The target is the phosphocarrier protein HPr, from Bacillota: MIEKTIVIQLASGLHARPASDFVQLANKFKAEIYLQKGEKHVNAKSILSLLALAATKGSSVTLQCNGEDESLAVEMLSEFLNKQEDGERP

The starting design is a 94-residue minibinder: SYESPREWSEFLVKMLAEFAEFVKNNSLEKSKGMARLFLGFLEDMREGEGDRRKAELIGEAIKPVRKIIAAEGEKEKAKALAEFKRAAERYRKN

Backbone model:
């Protein structure tokens, strides 16, 4: 299992289309994938669970991946969360 | 990543099915809470949808979600859920 804490840089956070895109990407991996924000701990492969997380830009979330492709999953999903879609990145 | 418009549409079908299952298996109060979140998701998807027919079909699914939010009992929730399932099936077929 690999854990990584990311501060979300997505302009819209994990809301609407980015939430869909993230869930779709997460579903390409065999690993179990969870996101934690505060006391909320949700399955990253479920759109409803991700919406309930309500993670916005600037939110600190912990990505937890456990499975045979956990390293690639952590890398690609953390890169997704670290993107700015319409903004500039320092 | 996204490989094609068809793959994206099929994924949205799965999300619609996930919502239907949640409403079926949860209390009225939990269903209303999730419906409010899912409504916002669907409205954003419709607004960003470039295909006129797909946008209309998403709009058809939005209506029963609003009815779930407004439901005053399990009977109204079940009726709205059935309507939602029909709208989701229409989206899947197009």
């Amino acid at each position: 299992m690999i854990e990584k804490t990311i501060v979300i840089q997505l302009a819209s956070g994990l809301h609407a289309r980015p939430a869909s895109d993230f869930v779709q990407l997460a579903n390409k991996f065999k690993a179990e994938i969870y996101l934690q924000k505060g006391e909320k701990h949700v399955n990253a492969k479920s759109i409803l669970s991700l919406l309930a997380l309500a993670a916005t830009k600037g939110s600190s979330v912990t990505l937890q991946c456990n499975g045979e492709d956990e390293s690639l999953a952590v890398e690609m999903l953390s890169e997704f969360l670290n993107k700015q879609e319409d903004g500039e990145r320092p | 990543s996204y490989e094609s418009p068809r793959e994206w549409s099929e994924f949205l079908v799965k999300m619609l099915a996930e919502f239907a299952e949640f409403v079926k298996n949860n209390s009225l109060e939990k269903s209303k809470g999730m419906a409010r979140l899912f409504l916002g998701f669907l409205e954003d998807m419709r607004e960003g949808e470039g295909d006129r027919r797909k946008a209309e079909l998403i709009g058809e699914a939005i209506k029963p979600v609003r009815k779930i939010i407004a439901a005053e009992g399990e009977k109204e929730k079940a009726k709205a859920l059935a309507e939602f399932k029909r709208a989701a099936e229409r989206y899947r077929k197009n």

The site on HPr is mostly helical. HPr Ile47, Leu48 and Leu51 form a hydrophobic patch, beside a more polar stretch bearing HPr Arg17, Ser20, Asp21, Gln24 and Lys28. The binder lays its first two helices across this surface, with Phe22, Met34, Leu37 and Phe38 against the target's leucines. Residues belong to the binder unless marked as HPr's.

None of these binders has been made or tested, so every structure and binding effect is a prediction. Each mutant is built on and compared with the current lead, initially the starting design.

Q: Would Phe41→Tyr, in helix 2, tighten or loosen the grip on HPr?

A: Neither, by prediction, so the starting design stays. Both rings lie against HPr Ala16, Ser20 and Ile47. Tyrosine also reaches HPr Leu51, to no evident advantage.

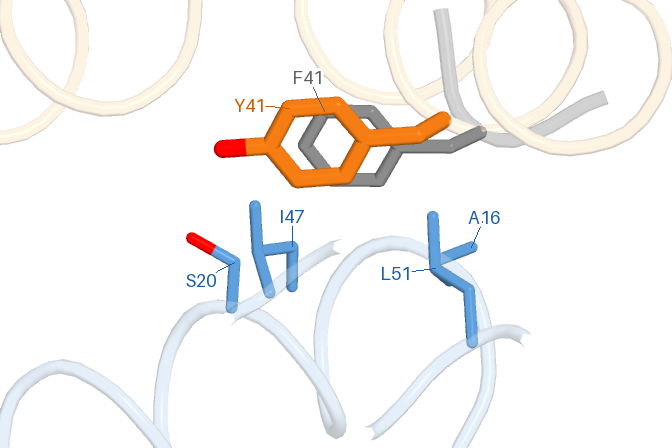
Phe41→Tyr, with the old side chain in gray, the new one in orange, and HPr Ala16, Ser20, Ile47 and Leu51 in blue. Dashes in these pictures mark polar contacts in a single prediction; the discussion ignores those that don't recur across predictions.

Q: Is binding increased, decreased or unchanged by Glu3→Leu, in the opening loop, with Met15→Gln, in helix 1?

A: Increased, as modelled, and this mutant becomes the current lead. Glu3 only grazes HPr Lys28, whereas leucine rests against HPr Gln24 and Lys28. Gln15 gives up methionine's contact with HPr Ser20 but stays against HPr Ile47 and hydrogen-bonds to its backbone.

The binder also shifts: Glu47 forms a salt bridge with HPr Arg17, Trp8 leaves HPr Arg17 and Ser20, and Glu18 no longer packs against HPr Ser46. Either substitution, or both, could be responsible.

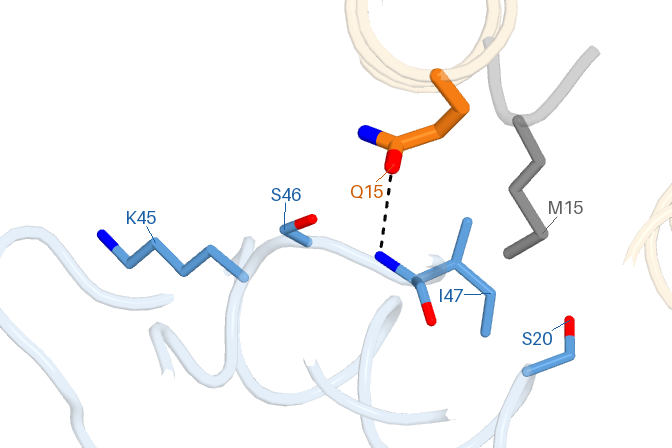
Met15→Gln beside HPr Ser20, Lys45, Ser46 and Ile47.

Q: Gain, loss or no change from Gly48→Arg, in helix 2?

A: A predicted gain, and Arg48 is carried forward. Glycine makes no lasting contact, while arginine reaches out to form a salt bridge with HPr Asp21 and a hydrogen bond with HPr Ser20. These apparently outweigh the nearby like charge of HPr Arg17 and the loss of Phe11's contact with HPr Gln24.

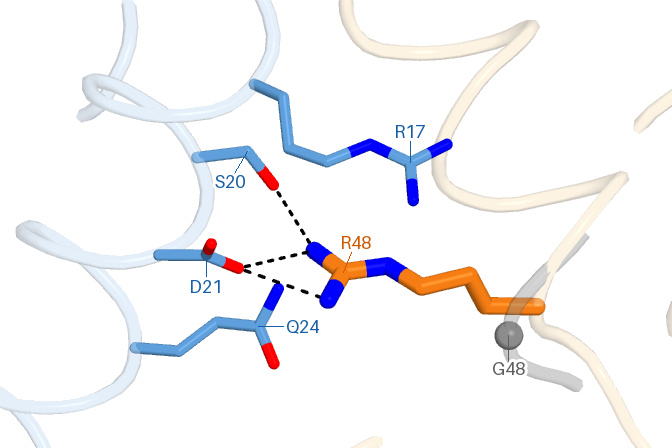
Gly48→Arg with HPr Arg17, Ser20, Asp21 and Gln24.

Q: After Trp8→Arg in helix 1, with Leu37→Met and Phe41→Ile in helix 2, does the binder hold HPr more or less avidly?

A: More avidly, the prediction suggests, and all three join the current lead. Arg8 keeps tryptophan's contact with HPr Gln24, and Met37 keeps leucine's with HPr Leu51. Phe41 by now touches only HPr Ile47, while the smaller isoleucine also fits against HPr Ala16 and Ser20.

Elsewhere, Phe11 settles onto HPr Gln24 and Ile47, and Phe22 onto HPr Leu48. Leu3 leaves HPr Asn27, Asp44 loses a hydrogen bond to HPr Ser20, and Glu47's salt bridge breaks. Closer packing may explain the result, but no single substitution can claim it.

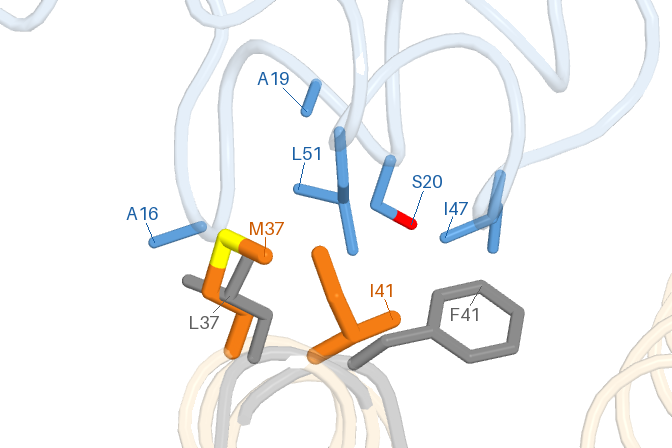
Phe41→Ile and Leu37→Met against HPr Ala16, Ala19, Ser20, Ile47 and Leu51.

Q: Would the reversal Met37→Leu tighten or loosen the grip?

A: Neither is expected, and Met37 stays. Both hydrophobic side chains cover HPr Leu51. This suggests that the preceding improvement owes more to position 8, position 41 or both.

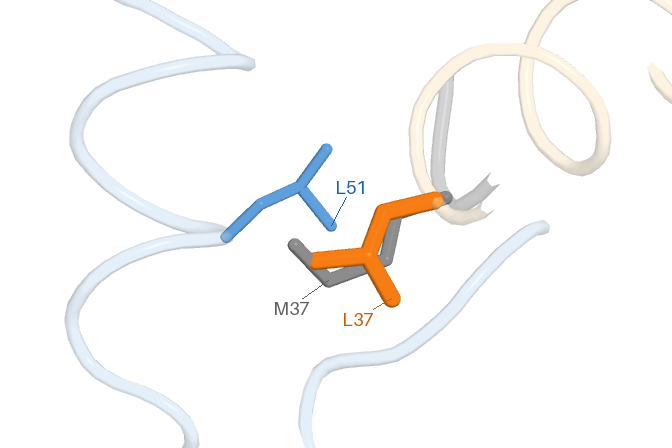
Met37→Leu next to HPr Leu51.

Q: Do Asp44→Val, Glu47→Tyr and Arg48→Ile, all in helix 2, leave binding increased, decreased or unchanged?

A: Decreased, by prediction, so the current lead stands. Val44 still touches HPr Arg17 but cannot replace aspartate's salt bridge to it. Ile48 loses arginine's hold on HPr Arg17 and Asp21, and Tyr47 loses glutamate's faint contact with HPr Arg17. Removing the partners of these charged target residues is the likely cost.

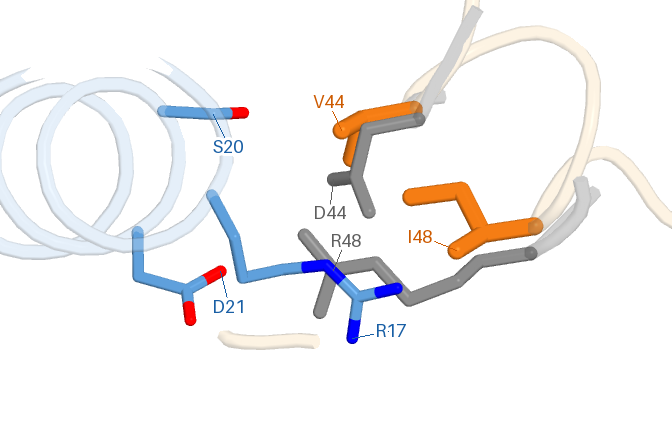
Arg48→Ile and Asp44→Val near HPr Arg17, Ser20 and Asp21.

Q: Gain, loss or no change from Glu7→Asp and Glu18→Val, in helix 1, with Ile41→Met?

A: A large predicted loss, and the mutant is dropped. It cannot be placed reliably on HPr, so its contacts are unknown. In the current lead, Glu7 forms a salt bridge with HPr Lys28 and Glu18 hydrogen-bonds to HPr Ser46. Aspartate has less reach, valine's side chain cannot hydrogen-bond, and methionine differs in shape from isoleucine, so any of them might contribute.

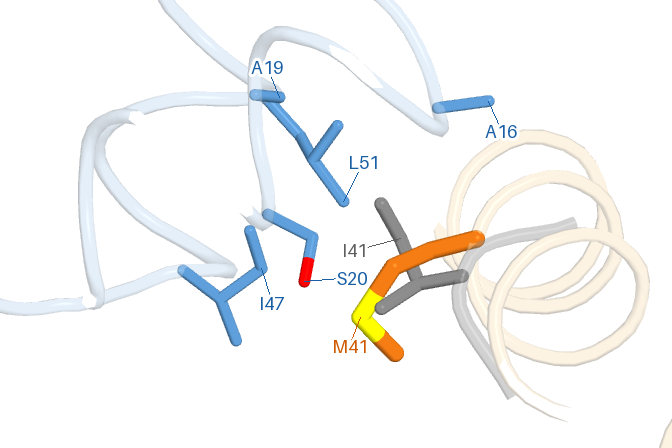
Ile41→Met among HPr Ala16, Ala19, Ser20, Ile47 and Leu51.

Q: After Gly33→Ala, in helix 2, does the binder bind more or less avidly?

A: Apparently neither; modelled binding looks unchanged, and Gly33 stays. Alanine generally suits a helix better than glycine, but neither residue is in steady contact with HPr.

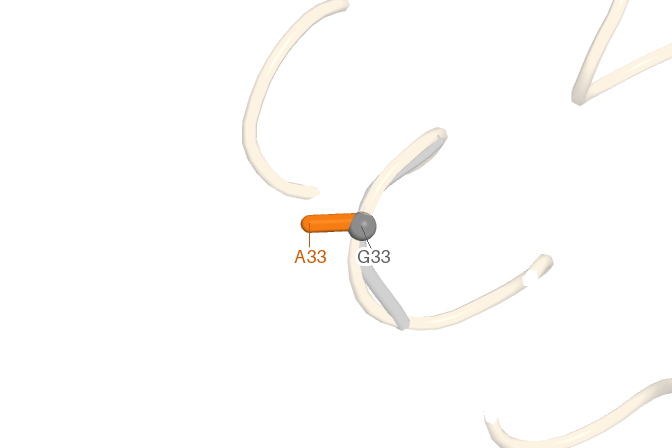
Gly33→Ala, with no HPr residue close enough to draw.

Q: Would Tyr2→Asp, in the opening loop, with Ile41→Leu tighten or loosen the grip?

A: Loosen it greatly, by prediction, so neither is kept. Tyr2 lies across HPr Asp21, Leu25 and Phe80, and the small, charged aspartate abandons that surface. Ser1 and Asp2 make backbone hydrogen bonds with HPr Lys28, while Glu7 loses its salt bridge there. Leu41 misses HPr Ala16, Phe11 leaves HPr Ile47, and Arg48 no longer rests on HPr Arg17. The new bonds seem poor compensation.

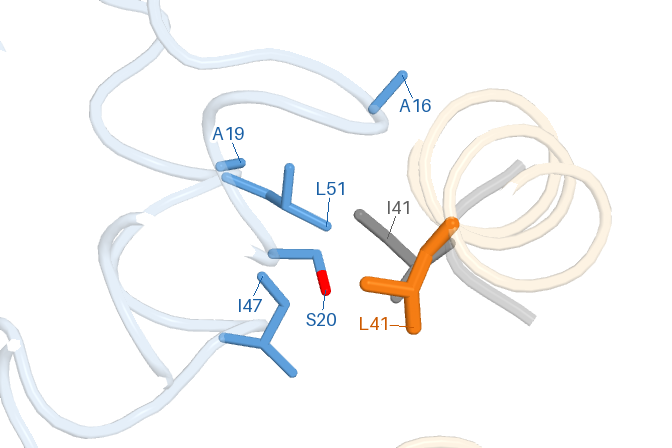
Ile41→Leu facing HPr Ala16, Ala19, Ser20, Ile47 and Leu51.

Q: Is binding increased, decreased or unchanged by Phe19→Leu, in helix 1, with Ile41→Val?

A: Essentially unchanged, as computed, and the current lead stays. Leu19 meets HPr Leu48 as phenylalanine does. Val41 loses HPr Ser20 but keeps HPr Ala16 and Ile47. Like isoleucine, valine branches next to the backbone, which may preserve the fit.

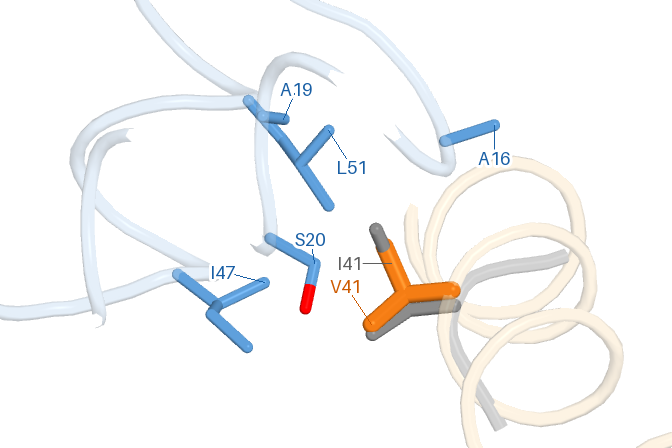
Ile41→Val with HPr Ala16, Ala19, Ser20, Ile47 and Leu51.

Q: Gain, loss or no change from Ser1→Ala, at the tip of the opening loop?

A: No change is predicted, and Ser1 remains. Serine only brushes HPr Gln24 and alanine only brushes HPr Pro90, so little seems to depend on this side chain.

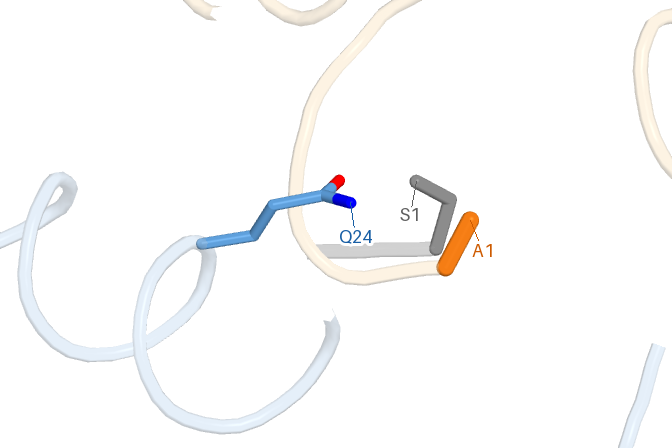
Ser1→Ala near HPr Gln24.

Q: After Tyr2→Trp, Ile41→Tyr and Arg48→Asp, is HPr bound more or less avidly?

A: Far less avidly, as modelled, and the mutant is set aside. Trp2 touches HPr Leu25 and Lys28 but lacks tyrosine's contacts with HPr Asp21 and Phe80. Tyr41 loses HPr Ala16, and Asp48 trades the salt bridge with HPr Asp21 for one with HPr Arg17. Phe11 leaves HPr Gln24 and Ile47, and Phe22 leaves HPr Leu48, which Glu18 now touches. A new charge pair apparently cannot offset so much disturbed packing.

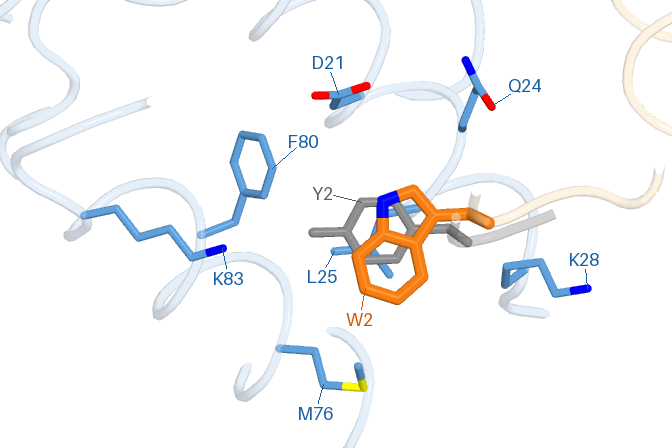
Tyr2→Trp beside HPr Asp21, Leu25, Lys28, Phe80 and their neighbors.

Q: Would Phe38→Trp, Ile41→Val and Met45→Leu, all in helix 2, tighten or loosen the grip?

A: Likely neither, by prediction, so none is adopted. The ring at position 38 moves from HPr Leu48 to HPr Leu51, Val41 again keeps HPr Ala16 and Ile47, and Leu45, like methionine, only skims HPr Ser20 and Gln24. Phe19 loses HPr Leu48, while Gln15 gains a hydrogen bond to the backbone of HPr Lys45. The patch seems to tolerate some rearrangement of its hydrophobic cover.

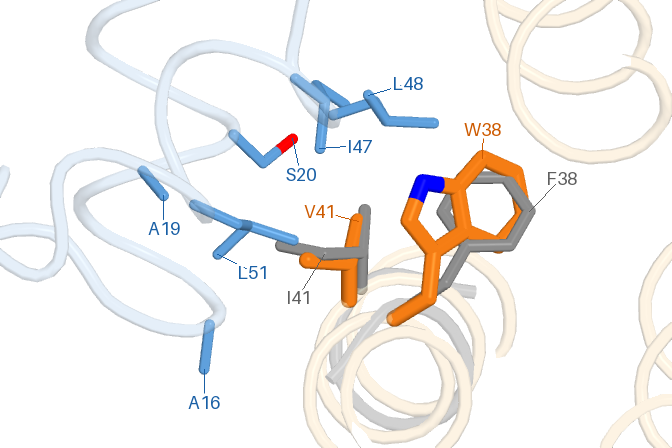
Ile41→Val and Phe38→Trp against HPr Ala16, Ala19, Ser20, Ile47, Leu48 and Leu51.

Q: How would you classify binding after Gln15→Phe, Phe19→Leu and Phe38→Asp: increased, decreased or unchanged?

A: Sharply decreased, as computed, and the current lead holds. No dependable bound structure emerges, so only the old contacts offer clues. Phenylalanine cannot make Gln15's hydrogen bond to HPr Ile47, and aspartate would put a charge where Phe38 covers HPr Leu48. These are likelier causes than Leu19, which an earlier mutant tolerates.

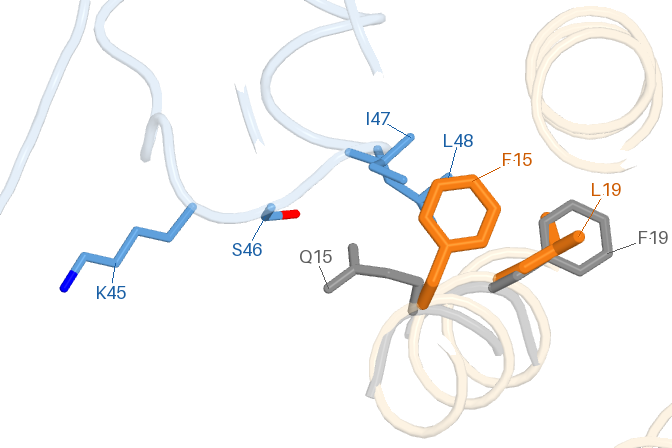
Gln15→Phe and Phe19→Leu, laid onto the current lead's pose, with HPr Lys45, Ser46, Ile47 and Leu48.

Q: Gain, loss or no change from Tyr2→Val, Glu7→Asn and Asp44→Gln?

A: A large loss is predicted, and none is carried forward. Val2 gives up tyrosine's broad contact and merely grazes HPr Lys28. The neutral amides remove the salt bridges from Glu7 to HPr Lys28 and from Asp44 to HPr Arg17. Gln44 still rests on that arginine, though Arg48 no longer does. Lost packing and lost charge pairing probably both matter.

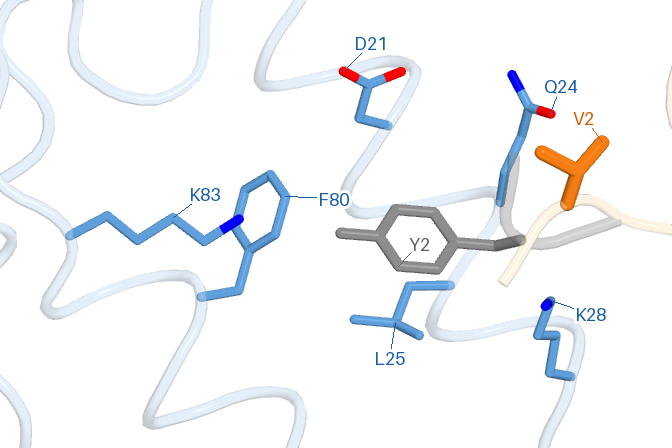
Tyr2→Val with HPr Asp21, Gln24, Leu25, Lys28, Phe80 and Lys83.

Q: After Phe22→Ile, in helix 1, does the binder bind more or less avidly?

A: Less avidly, the prediction suggests, so Phe22 stays. Isoleucine still touches HPr Leu48, but Met34 loses contact with HPr Leu51. The larger ring may both cover the patch and brace its neighbor on helix 2.

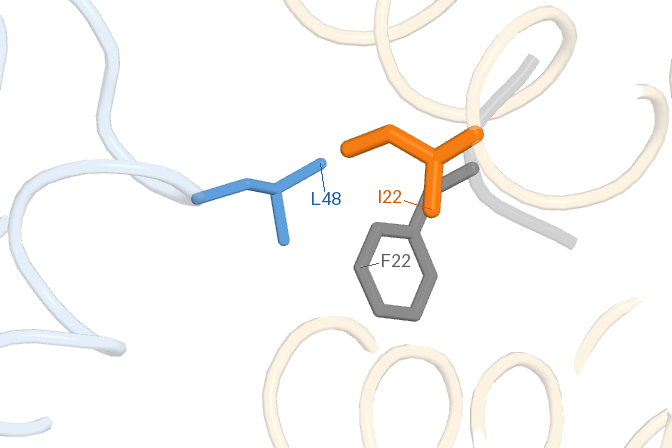
Phe22→Ile beside HPr Leu48.

Q: Would Lys79→Ala, in helix 4, tighten or loosen the grip?

A: Neither, as modelled, and Lys79 is retained. The position lies outside the binding helices, and neither side chain engages HPr.

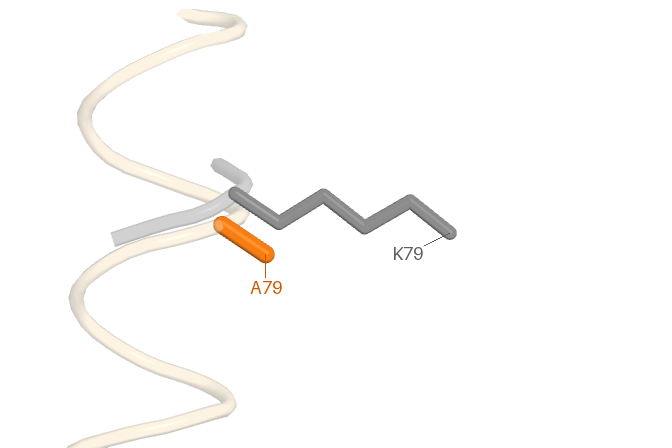
Lys79→Ala, with no HPr residue near enough to show.

Q: Is binding increased, decreased or unchanged by Gln15→Arg, Ile41→Phe and Met45→Val?

A: Greatly decreased, by prediction, so the current lead stays. Arg15 touches HPr Ile47 without glutamine's hydrogen bond to its backbone, Phe41 misses HPr Ala16, and Val45 only brushes HPr Ser20. Phe11 leaves HPr Ile47, and Met34 leaves HPr Leu51. Tyr2 gains contact with HPr Gln24 and a backbone hydrogen bond with HPr Lys28, and Glu47 pairs with HPr Arg17, but these outlying additions seem unable to make up for losses at the hydrophobic patch.

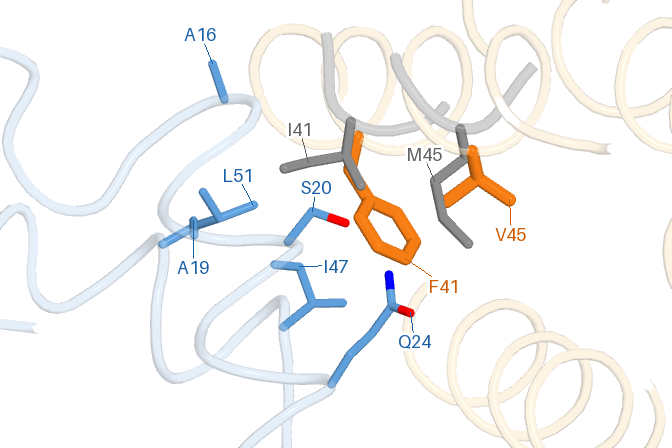
Ile41→Phe and Met45→Val with HPr Ala16, Ala19, Ser20, Gln24, Ile47 and Leu51.

The best design overall carries Glu3→Leu, Trp8→Arg, Met15→Gln, Leu37→Met, Phe41→Ile and Gly48→Arg. It is predicted to bind far better than the starting design, through a confidently modelled interface.

Its sequence is: SYLSPRERSEFLVKQLAEFAEFVKNNSLEKSKGMARMFLGILEDMREREGDRRKAELIGEAIKPVRKIIAAEGEKEKAKALAEFKRAAERYRKN

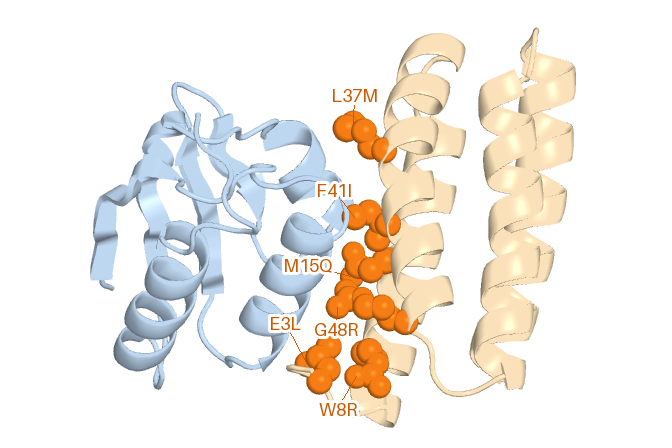
The whole final complex, with HPr in pale blue, the binder in pale orange and the side chains that differ from the start as orange spheres.

Against HPr, the predictions favor hydrophobic cover for the target's Ile47, Leu48 and Leu51, supplied by binder positions 11, 19, 22, 34, 37, 38 and 41. Position 22 does better with phenylalanine than isoleucine, while 37 accepts methionine or leucine. Isoleucine or valine seems to suit 41, reaching both HPr Ala16 and Ile47, although that evidence comes from combined substitutions.

Around this core, they favor matched polar partners: Gln15 for the backbone of HPr Ile47, Glu18 for HPr Ser46, Glu7 for HPr Lys28, Asp44 for HPr Arg17 and, with the most direct support, Arg48 for HPr Asp21. In the opening loop, they favor Tyr2 against HPr Leu25 and Phe80, and Leu3 against HPr Gln24 and Lys28. The combinations to avoid are those that replace Tyr2, strip away these salt bridges and hydrogen bonds, or put a charge in place of the ring at position 38.